# Side-chain edits in a nanobody designed against a Thermotoga alkylhydroperoxidase

## The starting design

The starting design was a 115-residue nanobody (VHH), modelled against a largely helical surface of an alkylhydroperoxidase from an unclassified Thermotoga. The target sequence may represent a single domain. No binding measurements enter this account, and every structure and effect is a prediction.

Target: MGDFELWRKTFPEVSGAVMRMRNKSFSDGAIPAKYKVLMALLVSVMEKCKPCAQSYYRKALELGATDEEIKEVFEVAITMGACISETWAREVWKYGRNIENQGESCCK

Starting nanobody: QVQLVESGGGLVQAGGSLRLSCAASGFTYKIILSAWYRQAPGKEREWVAAITSKGGKTKYADSVKGRFTISRDNAKNTVYLQMNSLKPEDTAVYYCYVWSDLDYWGQGTQVTVSA

The predicted pose of the binder on its target:
């Protein structure tokens, strides 16, 4: 009930800066606030921040996001998770198959 | 200091109308979104209606569509909720909500709809 207010009083400089950044970043600009909030929802899902996801989901709906738009945010998140894993797996595969060249490129 | 002050609540018979007001003051940063929520005794706070600061786009909970209208007066920095065709189920404390740099809440105003 007062935990966030206590946090702001305890760390006024950095928490004040974050508040200011939030207002700037989520205000209507070249990108409408709705889509900025949908971006935040995407990041919240990718970074597994439950309170973030709950807050930005609600705000997205209030800003007029449709169920279809939110579903596409989840689709993008799932796709990016797959892409990130694939990109790393390709690097590991490359290193694993480079055993016959070990010691040649860095020891010469 | 940011303040949100609700007014306009009261007792009204079913089928009647009320107009709630939320006067906002002390905001340094842009208001992104304004909304009304309500909380009936023993129930969780629920969203009722929202209005964007730019473009004045509105959104309503299904339970109030066609009966309630949210609007804003930028010059007075005030958000309104016009409630028509009131039902006993609309009885609740109504809270003004504003999103800016933080989530801000008003103190609430009681709306009671008698059968």
């Amino acid at each position: 009930m007062g935990d966030f207010e206590l946090w702001r009083k305890t760390f006024p400089e950095v928490s004040g800066a974050v508040m200011r950044m939030r207002n700037k970043s989520f205000s209507d600009g070249a990108i409408p606030a709705k889509y900025k909030v949908l971006m935040a929802l995407l990041v919240s899902v990718m970074e597994k921040c439950k309170p973030c996801a709950q807050s930005y989901y609600r705000k997205a709906l209030e800003l007029g996001a449709t169920d279809e738009e939110i579903k596409e945010v989840f689709e993008v998140a799932i796709t990016m998770g797959a892409c990130i894993s694939e990109t790393w797996a390709r690097e590991v595969w490359k290193y694993g198959r480079n055993i016959e060249n070990q010691g040649e490129s860095c020891c010469k | 200091q940011v303040q949100l002050v609700e007014s306009g609540g009261g007792l009204v018979q079913a089928g009647g109308s009320l107009r709630l007001s939320c006067a906002a003051s002390g905001f340094t940063y842009k208001i992104i979104l304004s909304a009304w929520y309500r909380q009936a005794p023993g129930k969780e706070r629920e969203w009722v209606a929202a209005i964007t600061s730019k473009g004045g786009k509105t959104k309503y909970a299904d339970s109030v569509k066609g009966r309630f209208t949210i609007s804003r007066d930028n010059a007075k920095n005030t958000v309104y909720l016009q409630m028509n065709s009131l039902k006993p189920e609309d009885t609740a404390v109504y809270y003004c909500y504003v999103w800016s740099d933080l989530d801000y809440w008003g103190q609430g105003t009681q709306v009671t709809v008698s059968a």

Residues are numbered sequentially along each chain, without an antibody numbering scheme. The binder's CDR1 lay against target Arg20, Asn23, Phe26 and Ser27, while CDR2 reached target Asp28. Binder Leu33, Tyr37, Trp47 and Ala50 gathered around target Glu62. CDR3 stretched from target Phe4, Arg8 and Met19 to Phe26, Val37, Arg58 and Lys59, and hydrogen-bonded to target Arg22 and Asn23.

Each round edited the running best, initially this design, and was compared with it. All edits were in the binder and were discarded unless described as kept.

## Round 1: tyrosine 29 to isoleucine, tyrosine 97 to leucine, aspartate 103 to leucine

Binder Tyr29 packed against target Arg20 and Asn23, Tyr97 grazed target Arg58, Lys59 and Glu62, and Asp103 formed salt bridges with target Arg58 and Lys59. Replacing all three with aliphatic residues was computed to be strongly unfavorable. No reliable pose emerged. Losing the charge pairing was a plausible cause, but the edits could not be separated.

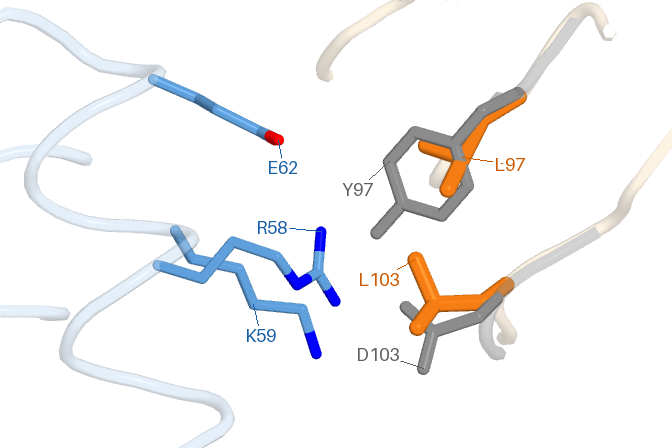
Aspartate 103 to leucine and tyrosine 97 to leucine, overlaid on the earlier pose near target Arg58, Lys59 and Glu62, with old side chains gray, new ones orange and target residues blue. In every panel, a dashed line is a polar contact in that particular model; some don't hold up in repeat predictions, and the text doesn't count them.

## Round 2: tryptophan 99 to methionine

Binder Trp99, in CDR3, rested on target Phe26, Val37 and Lys59. With methionine there, the design was predicted to bind more weakly. Its placement became uncertain, perhaps because a thin, flexible chain could not cover this mostly nonpolar patch as the broad indole had.

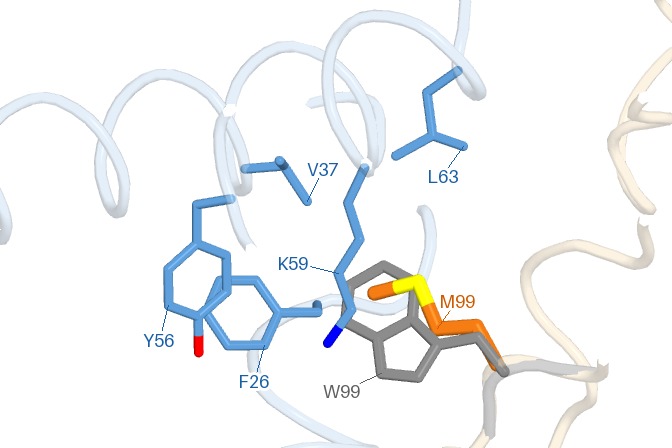
Tryptophan 99 to methionine, with target Phe26, Val37, Tyr56, Lys59 and Leu63.

## Round 3: leucine 33 to tyrosine

Binder Leu33, in CDR1, packed only against target Glu62. Tyrosine came out ahead in the prediction and was kept in the running best.

The new ring packed against target Lys59, Glu62 and Leu63 and hydrogen-bonded to Glu62. Elsewhere, binder Tyr37 gained packing on target Glu62, and the binder's own Lys59 hydrogen-bonded to the backbone of target Leu61 and Ala65. Tyrosine probably suited the site by offering both a broad face and a donor for the carboxylate.

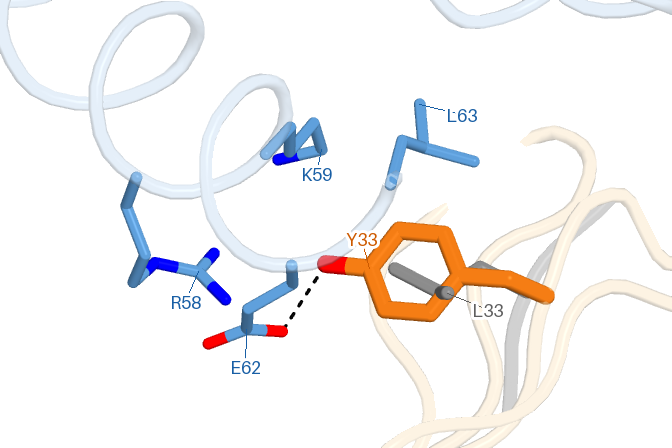
Leucine 33 to tyrosine, with target Arg58, Lys59, Glu62 and Leu63.

## Round 4: tyrosine 29 to isoleucine, serine 100 to asparagine, aspartate 103 to glycine

Binder Tyr29 lay on target Arg20 and Asn23, Ser100 hydrogen-bonded to that same asparagine, and Asp103 paired with target Arg58 and Lys59. The variant was predicted to bind far worse and could not be placed with confidence. Glycine removed a charge and may have loosened CDR3, although either other edit could have contributed.

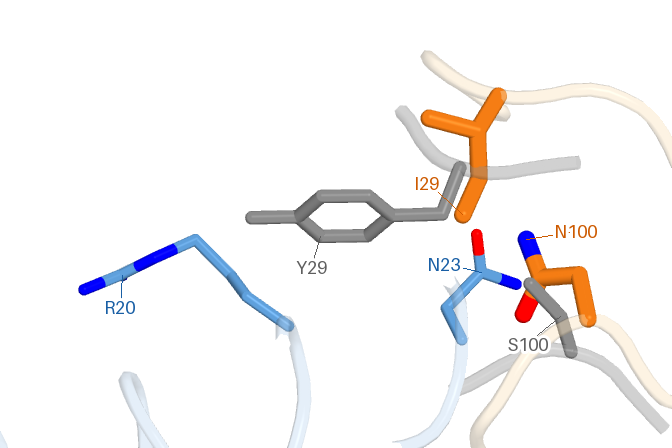
Tyrosine 29 to isoleucine and serine 100 to asparagine, overlaid on the earlier pose beside target Arg20 and Asn23.

## Round 5: serine 100 to threonine

Threonine added a methyl group to binder Ser100, the CDR3 residue hydrogen-bonded to target Asn23. The edit came out far behind in the prediction. Thr100 only brushed Asn23, binder Tyr37 lost its hydrogen bond to target Arg58, and binder Leu102 lost its packing on target Arg8. These scattered losses suggested that the branched side chain had shifted the binder's seating.

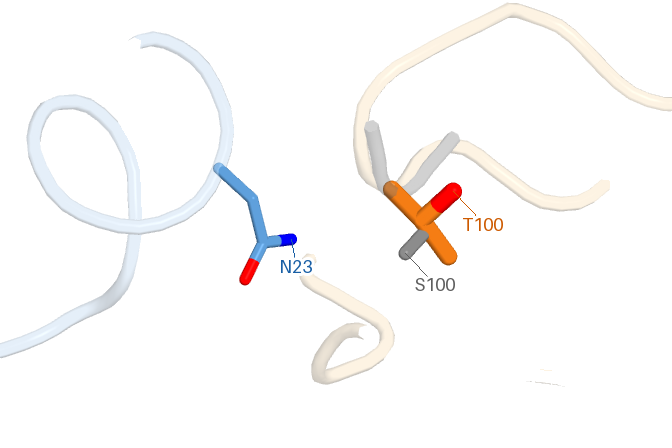
Serine 100 to threonine, with target Asn23.

## Round 6: aspartate 103 to arginine

This edit reversed the charge of binder Asp103, the salt-bridge partner of target Arg58 and Lys59. Predicted binding was much weaker, and no dependable pose was found. Arginine presumably replaced attraction to those basic residues with repulsion.

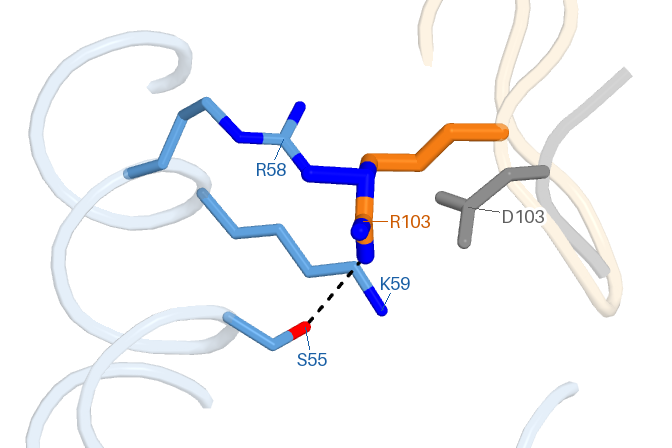
Aspartate 103 to arginine, with target Ser55, Arg58 and Lys59.

## Round 7: tyrosine 33 to leucine, leucine 102 to glycine, aspartate 103 to serine

Binder Tyr33 contacted target Lys59, Glu62 and Leu63, Leu102 packed on target Phe4, Arg8 and Met19, and Asp103 bridged to target Arg58 and Lys59. Shrinking all three was computed to be highly unfavorable. The pose was unresolved, probably reflecting the combined removal of packing surface and polar partners.

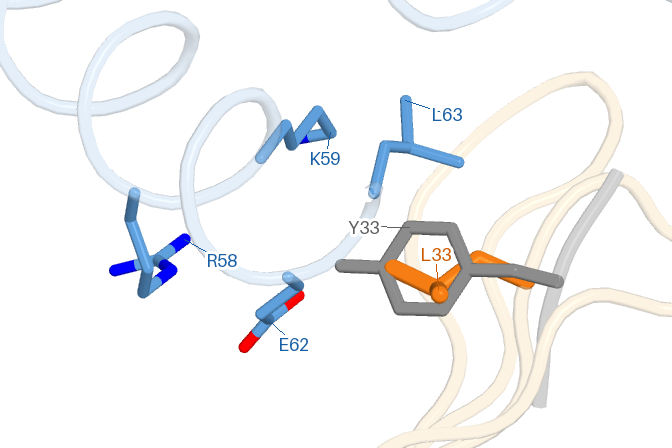
Tyrosine 33 to leucine, with target Arg58, Lys59, Glu62 and Leu63.

## Round 8: lysine 54 to arginine

Binder Lys54, in CDR2, leaned on Asp28 in a target loop. Arginine left predicted binding about the same and was not kept. It preserved that packing and added a hydrogen bond to the backbone of target Gly29. A bond to an exposed loop may gain little over one to water.

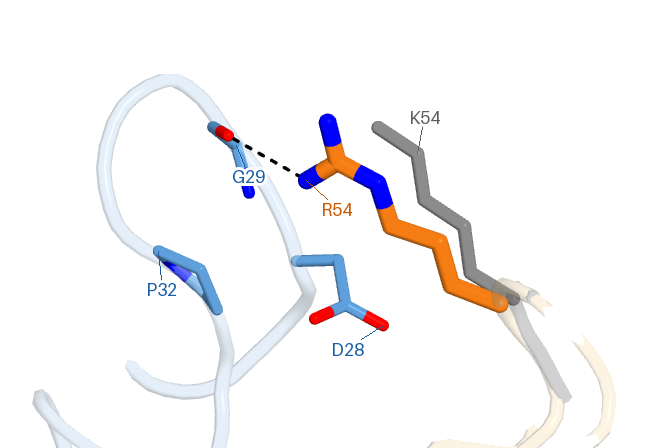
Lysine 54 to arginine, with target Asp28, Gly29 and Pro32.

## Round 9: alanine 50 to leucine

The methyl group of binder Ala50, in CDR2, sat against target Glu62. With leucine, the design was predicted to bind far more weakly. The complex had no well-defined arrangement, and the larger side chain had probably crowded the glutamate and the binder's aromatic residues around it.

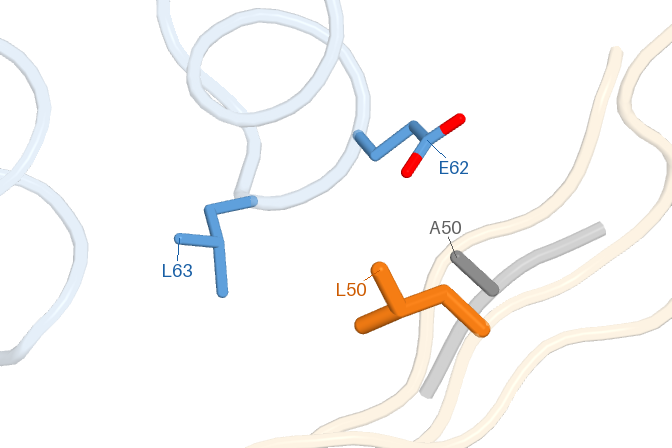
Alanine 50 to leucine, with target Glu62 and Leu63.

## Round 10: tyrosine 33 to phenylalanine

Binder Tyr33 packed on target Lys59, Glu62 and Leu63 and hydrogen-bonded to Glu62. Removing its hydroxyl was computed to be unfavorable. Phe33 retained the packing but lost the hydrogen bond, which implied that the hydroxyl contributed something beyond the ring's bulk.

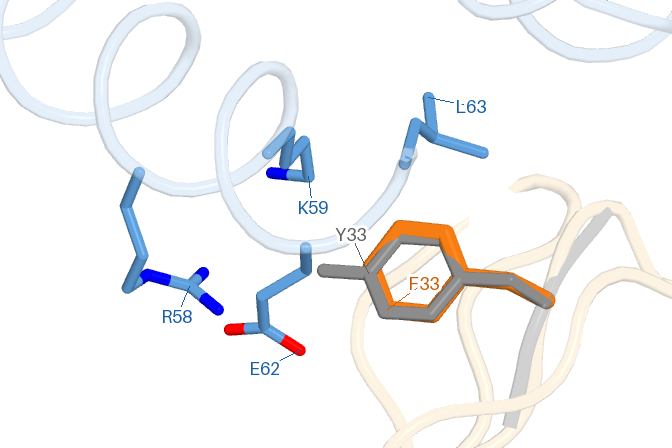
Tyrosine 33 to phenylalanine, with target Arg58, Lys59, Glu62 and Leu63.

## Round 11: tyrosine 29 to glutamine, tyrosine 33 to glutamate, tryptophan 99 to tyrosine

Binder Tyr29 touched target Arg20 and Asn23, Tyr33 engaged target Lys59, Glu62 and Leu63, and Trp99 covered target Phe26, Val37, Tyr56 and Lys59. The triple variant came out far behind in the prediction, without a credible pose. Glu33 may have been repelled by target Glu62, but aromatic surface was reduced at all three positions.

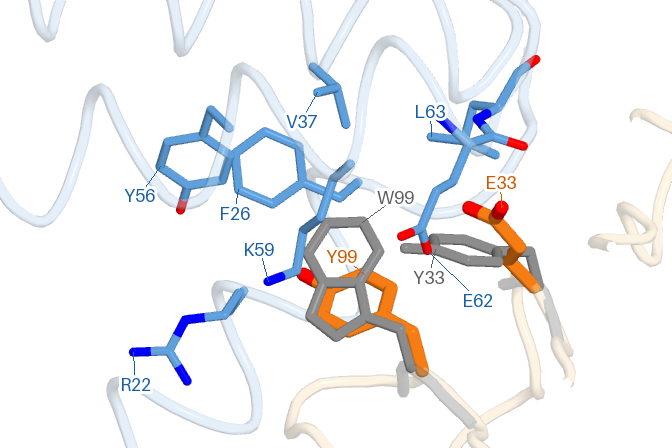
Tryptophan 99 to tyrosine and tyrosine 33 to glutamate, overlaid on the earlier pose near target Phe26, Val37, Tyr56, Lys59 and Glu62.

## Round 12: tyrosine 104 to tryptophan

Binder Tyr104, at the end of CDR3, had no persistent contact with the target. The tryptophan variant was predicted to bind more tightly and became the running best, with Tyr33 retained. Trp104 made no lasting contact either, so the interface did not explain the gain. An indirect effect on the loop's shape was possible.

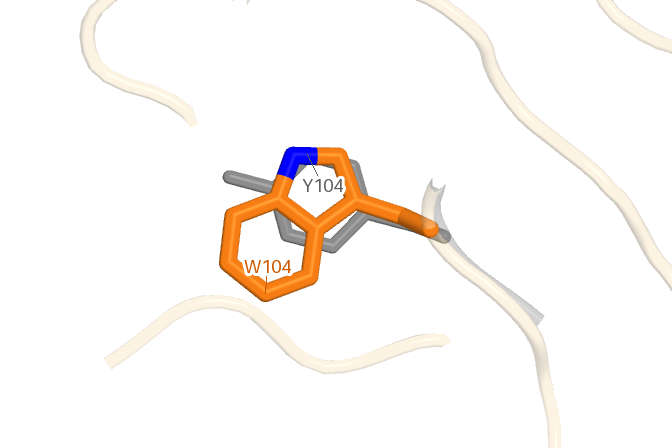
Tyrosine 104 to tryptophan, with no target residue near enough to be drawn.

## Round 13: tyrosine 97 to leucine

Binder Tyr97, at the base of CDR3, made only glancing contact with target Arg58, Lys59 and Glu62. With leucine, the design was predicted to bind worse. Leu97 still skimmed target Arg58 and Glu62, while binder Tyr33 gained a hydrogen bond to target Arg58 and binder Thr52 packed on target Leu63. These contacts did not account for the decline; the ring may have supported neighboring binder residues.

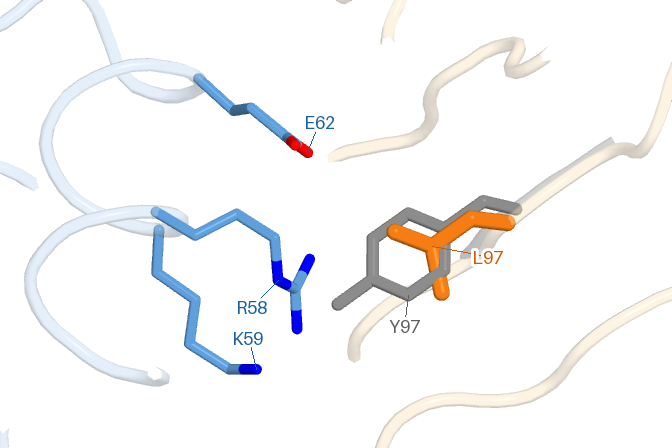
Tyrosine 97 to leucine, with target Arg58, Lys59 and Glu62.

## Round 14: tyrosine 29 to histidine

Binder Tyr29, in CDR1, lay against target Arg20 and Asn23. Histidine came out roughly level in the prediction and was not adopted. It packed on the same residues, suggesting that a smaller flat ring sufficed.

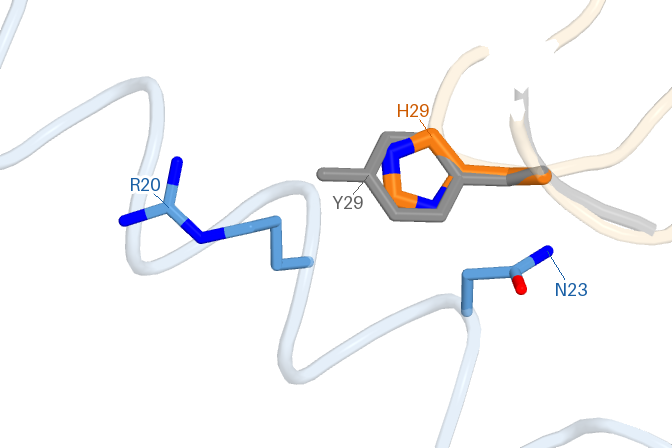
Tyrosine 29 to histidine, with target Arg20 and Asn23.

## Round 15: tyrosine 29 to leucine, lysine 30 to asparagine, isoleucine 32 to tyrosine

In the binder's CDR1, Tyr29 packed on target Arg20 and Asn23, the Lys30 backbone hydrogen-bonded to target Asn23, and Ile32 met target Phe26 and Ser27. Together the edits were computed to be very unfavorable, and the binder's position was left undetermined. Tyr32 may have been too bulky, though no variant tested it alone.

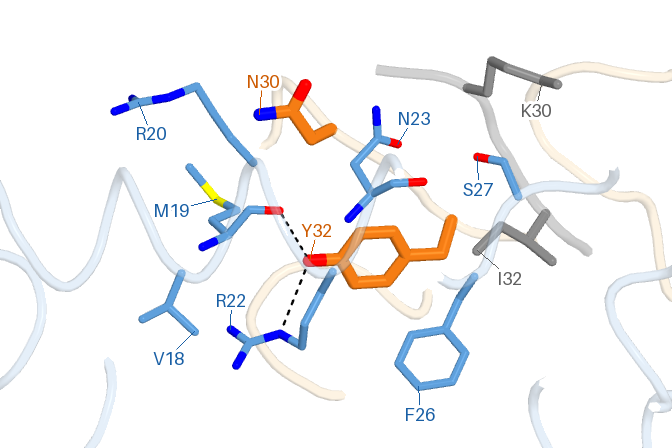
Isoleucine 32 to tyrosine and lysine 30 to asparagine, with target residues including Arg20, Asn23, Phe26 and Ser27.

## Round 16: lysine 30 to glutamate, tyrosine 33 to leucine, glycine 55 to glutamate

Binder Lys30 bonded through its backbone to target Asn23, Tyr33 contacted target Lys59, Glu62 and Leu63, and Gly55 had no regular target partner. The combination was predicted to bind much worse.

Glu30 kept the backbone bond and added a hydrogen bond to target Ser27, while Glu55 made no stable contact. Leu33 only packed on target Glu62. Binder Tyr37 lost its packing on that glutamate, and binder Trp99 lost target Tyr56. Reverting position 33 probably contributed, in line with round 3, but the added negative charge may also have mattered.

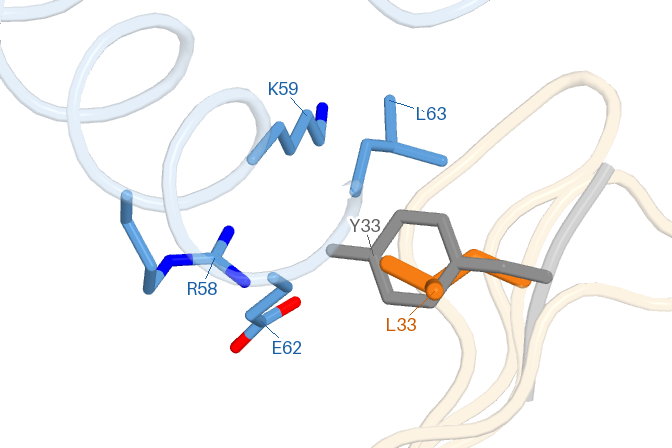
Tyrosine 33 to leucine, with target Arg58, Lys59, Glu62 and Leu63.

## Round 17: aspartate 103 to isoleucine

A nonpolar side chain replaced binder Asp103, which had paired with target Arg58 and Lys59. The design came out far behind in the prediction and lacked a trustworthy pose. Since isoleucine carries no charge, repulsion could not explain every setback at this position. Loss of the carboxylate was the likelier common cause.

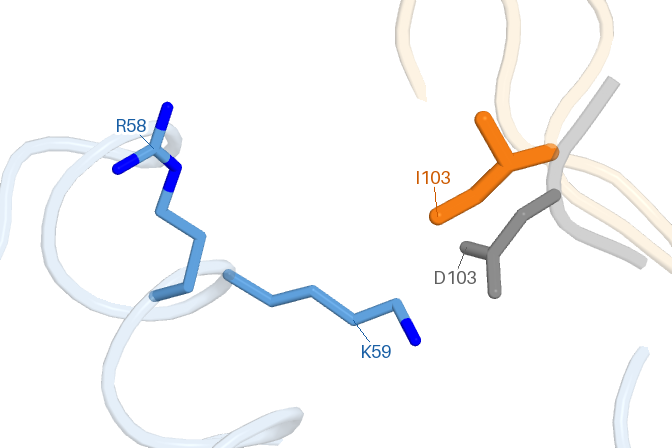
Aspartate 103 to isoleucine, with target Arg58 and Lys59.

## Round 18: alanine 50 to leucine

Binder Ala50, still against target Glu62, was changed to leucine in a design now carrying Trp104. Predicted binding was again far weaker, with no settled pose. The repeat supported the inference that this position had little spare room.

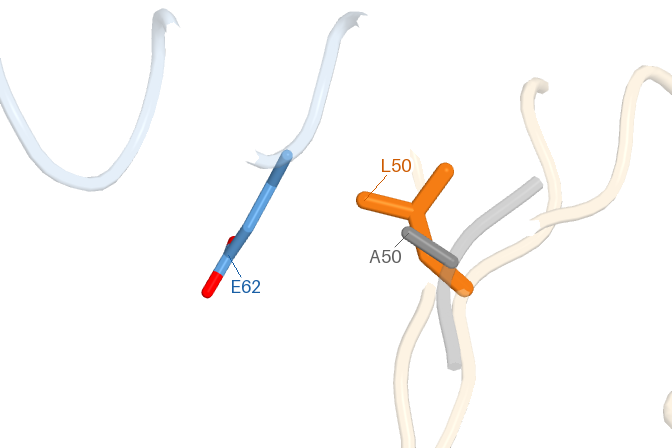
Alanine 50 to leucine, with target Glu62.

## Round 19: lysine 30 to arginine, lysine 59 to glutamine, leucine 102 to tyrosine

The backbone of binder Lys30 bonded to target Asn23. Binder Lys59 packed on target Leu61 and hydrogen-bonded to the backbone of target Leu61 and Ala65, and binder Leu102 lay on target Phe4, Arg8 and Met19. The variant was predicted to bind better, and all three edits were kept.

Arg30 preserved the backbone bond. Gln59 exchanged the lysine's contacts for packing on target Gly64, and Tyr102 packed on target Phe4 and Met19 but not Arg8. An aromatic ring may have suited those nonpolar partners, but the contacts offered no clear explanation, and no edit could be credited individually.

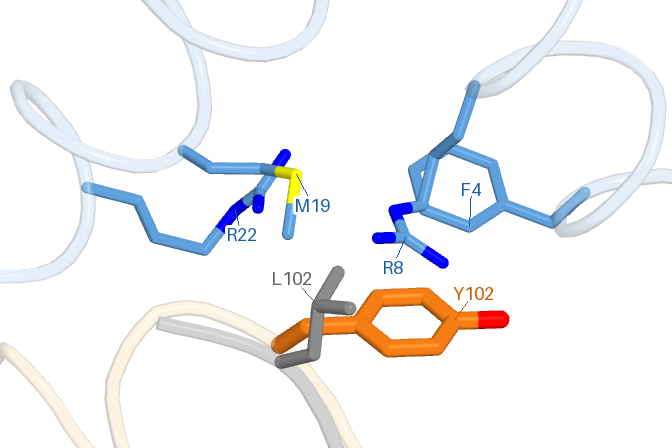
Leucine 102 to tyrosine, with target Phe4, Arg8, Met19 and Arg22.

## The final design

The best design overall came from round 19 and carried Arg30, Tyr33, Gln59, Tyr102 and Trp104. It was predicted to bind far better than the starting nanobody, with moderate confidence in the modelled interface.

Final nanobody: QVQLVESGGGLVQAGGSLRLSCAASGFTYRIIYSAWYRQAPGKEREWVAAITSKGGKTQYADSVKGRFTISRDNAKNTVYLQMNSLKPEDTAVYYCYVWSDYDWWGQGTQVTVSA

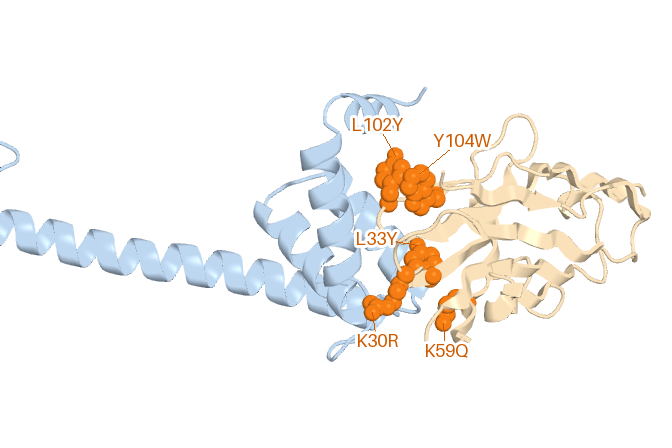
The whole final complex, with the target pale blue, the binder pale orange and side chains that differ from the start as orange spheres.

## What this target wants from a binder

The predictions favored an acidic side chain at binder position 103, facing target Arg58 and Lys59. Around target Glu62, they favored tyrosine at binder position 33, for both ring and hydroxyl, and a small residue at 50, alongside the unedited framework residues Tyr37 and Trp47. The patch formed by target Phe26, Val37 and Tyr56 was best served by the broad ring of binder Trp99, and target Asn23 by the small, unbranched Ser100.

Away from these anchors, the predictions favored tyrosine over leucine at binder position 97 and tryptophan over tyrosine at 104, for reasons the contacts left open. Histidine was tolerated at 29 and arginine at 54. Tyr102, against target Phe4 and Met19, was supported only together with Arg30 and Gln59.

The changes to avoid, as computed, were removing the carboxylate at binder position 103, adding bulk at 50, branching at 100, and giving up the indole at 99 or the hydroxyl at 33.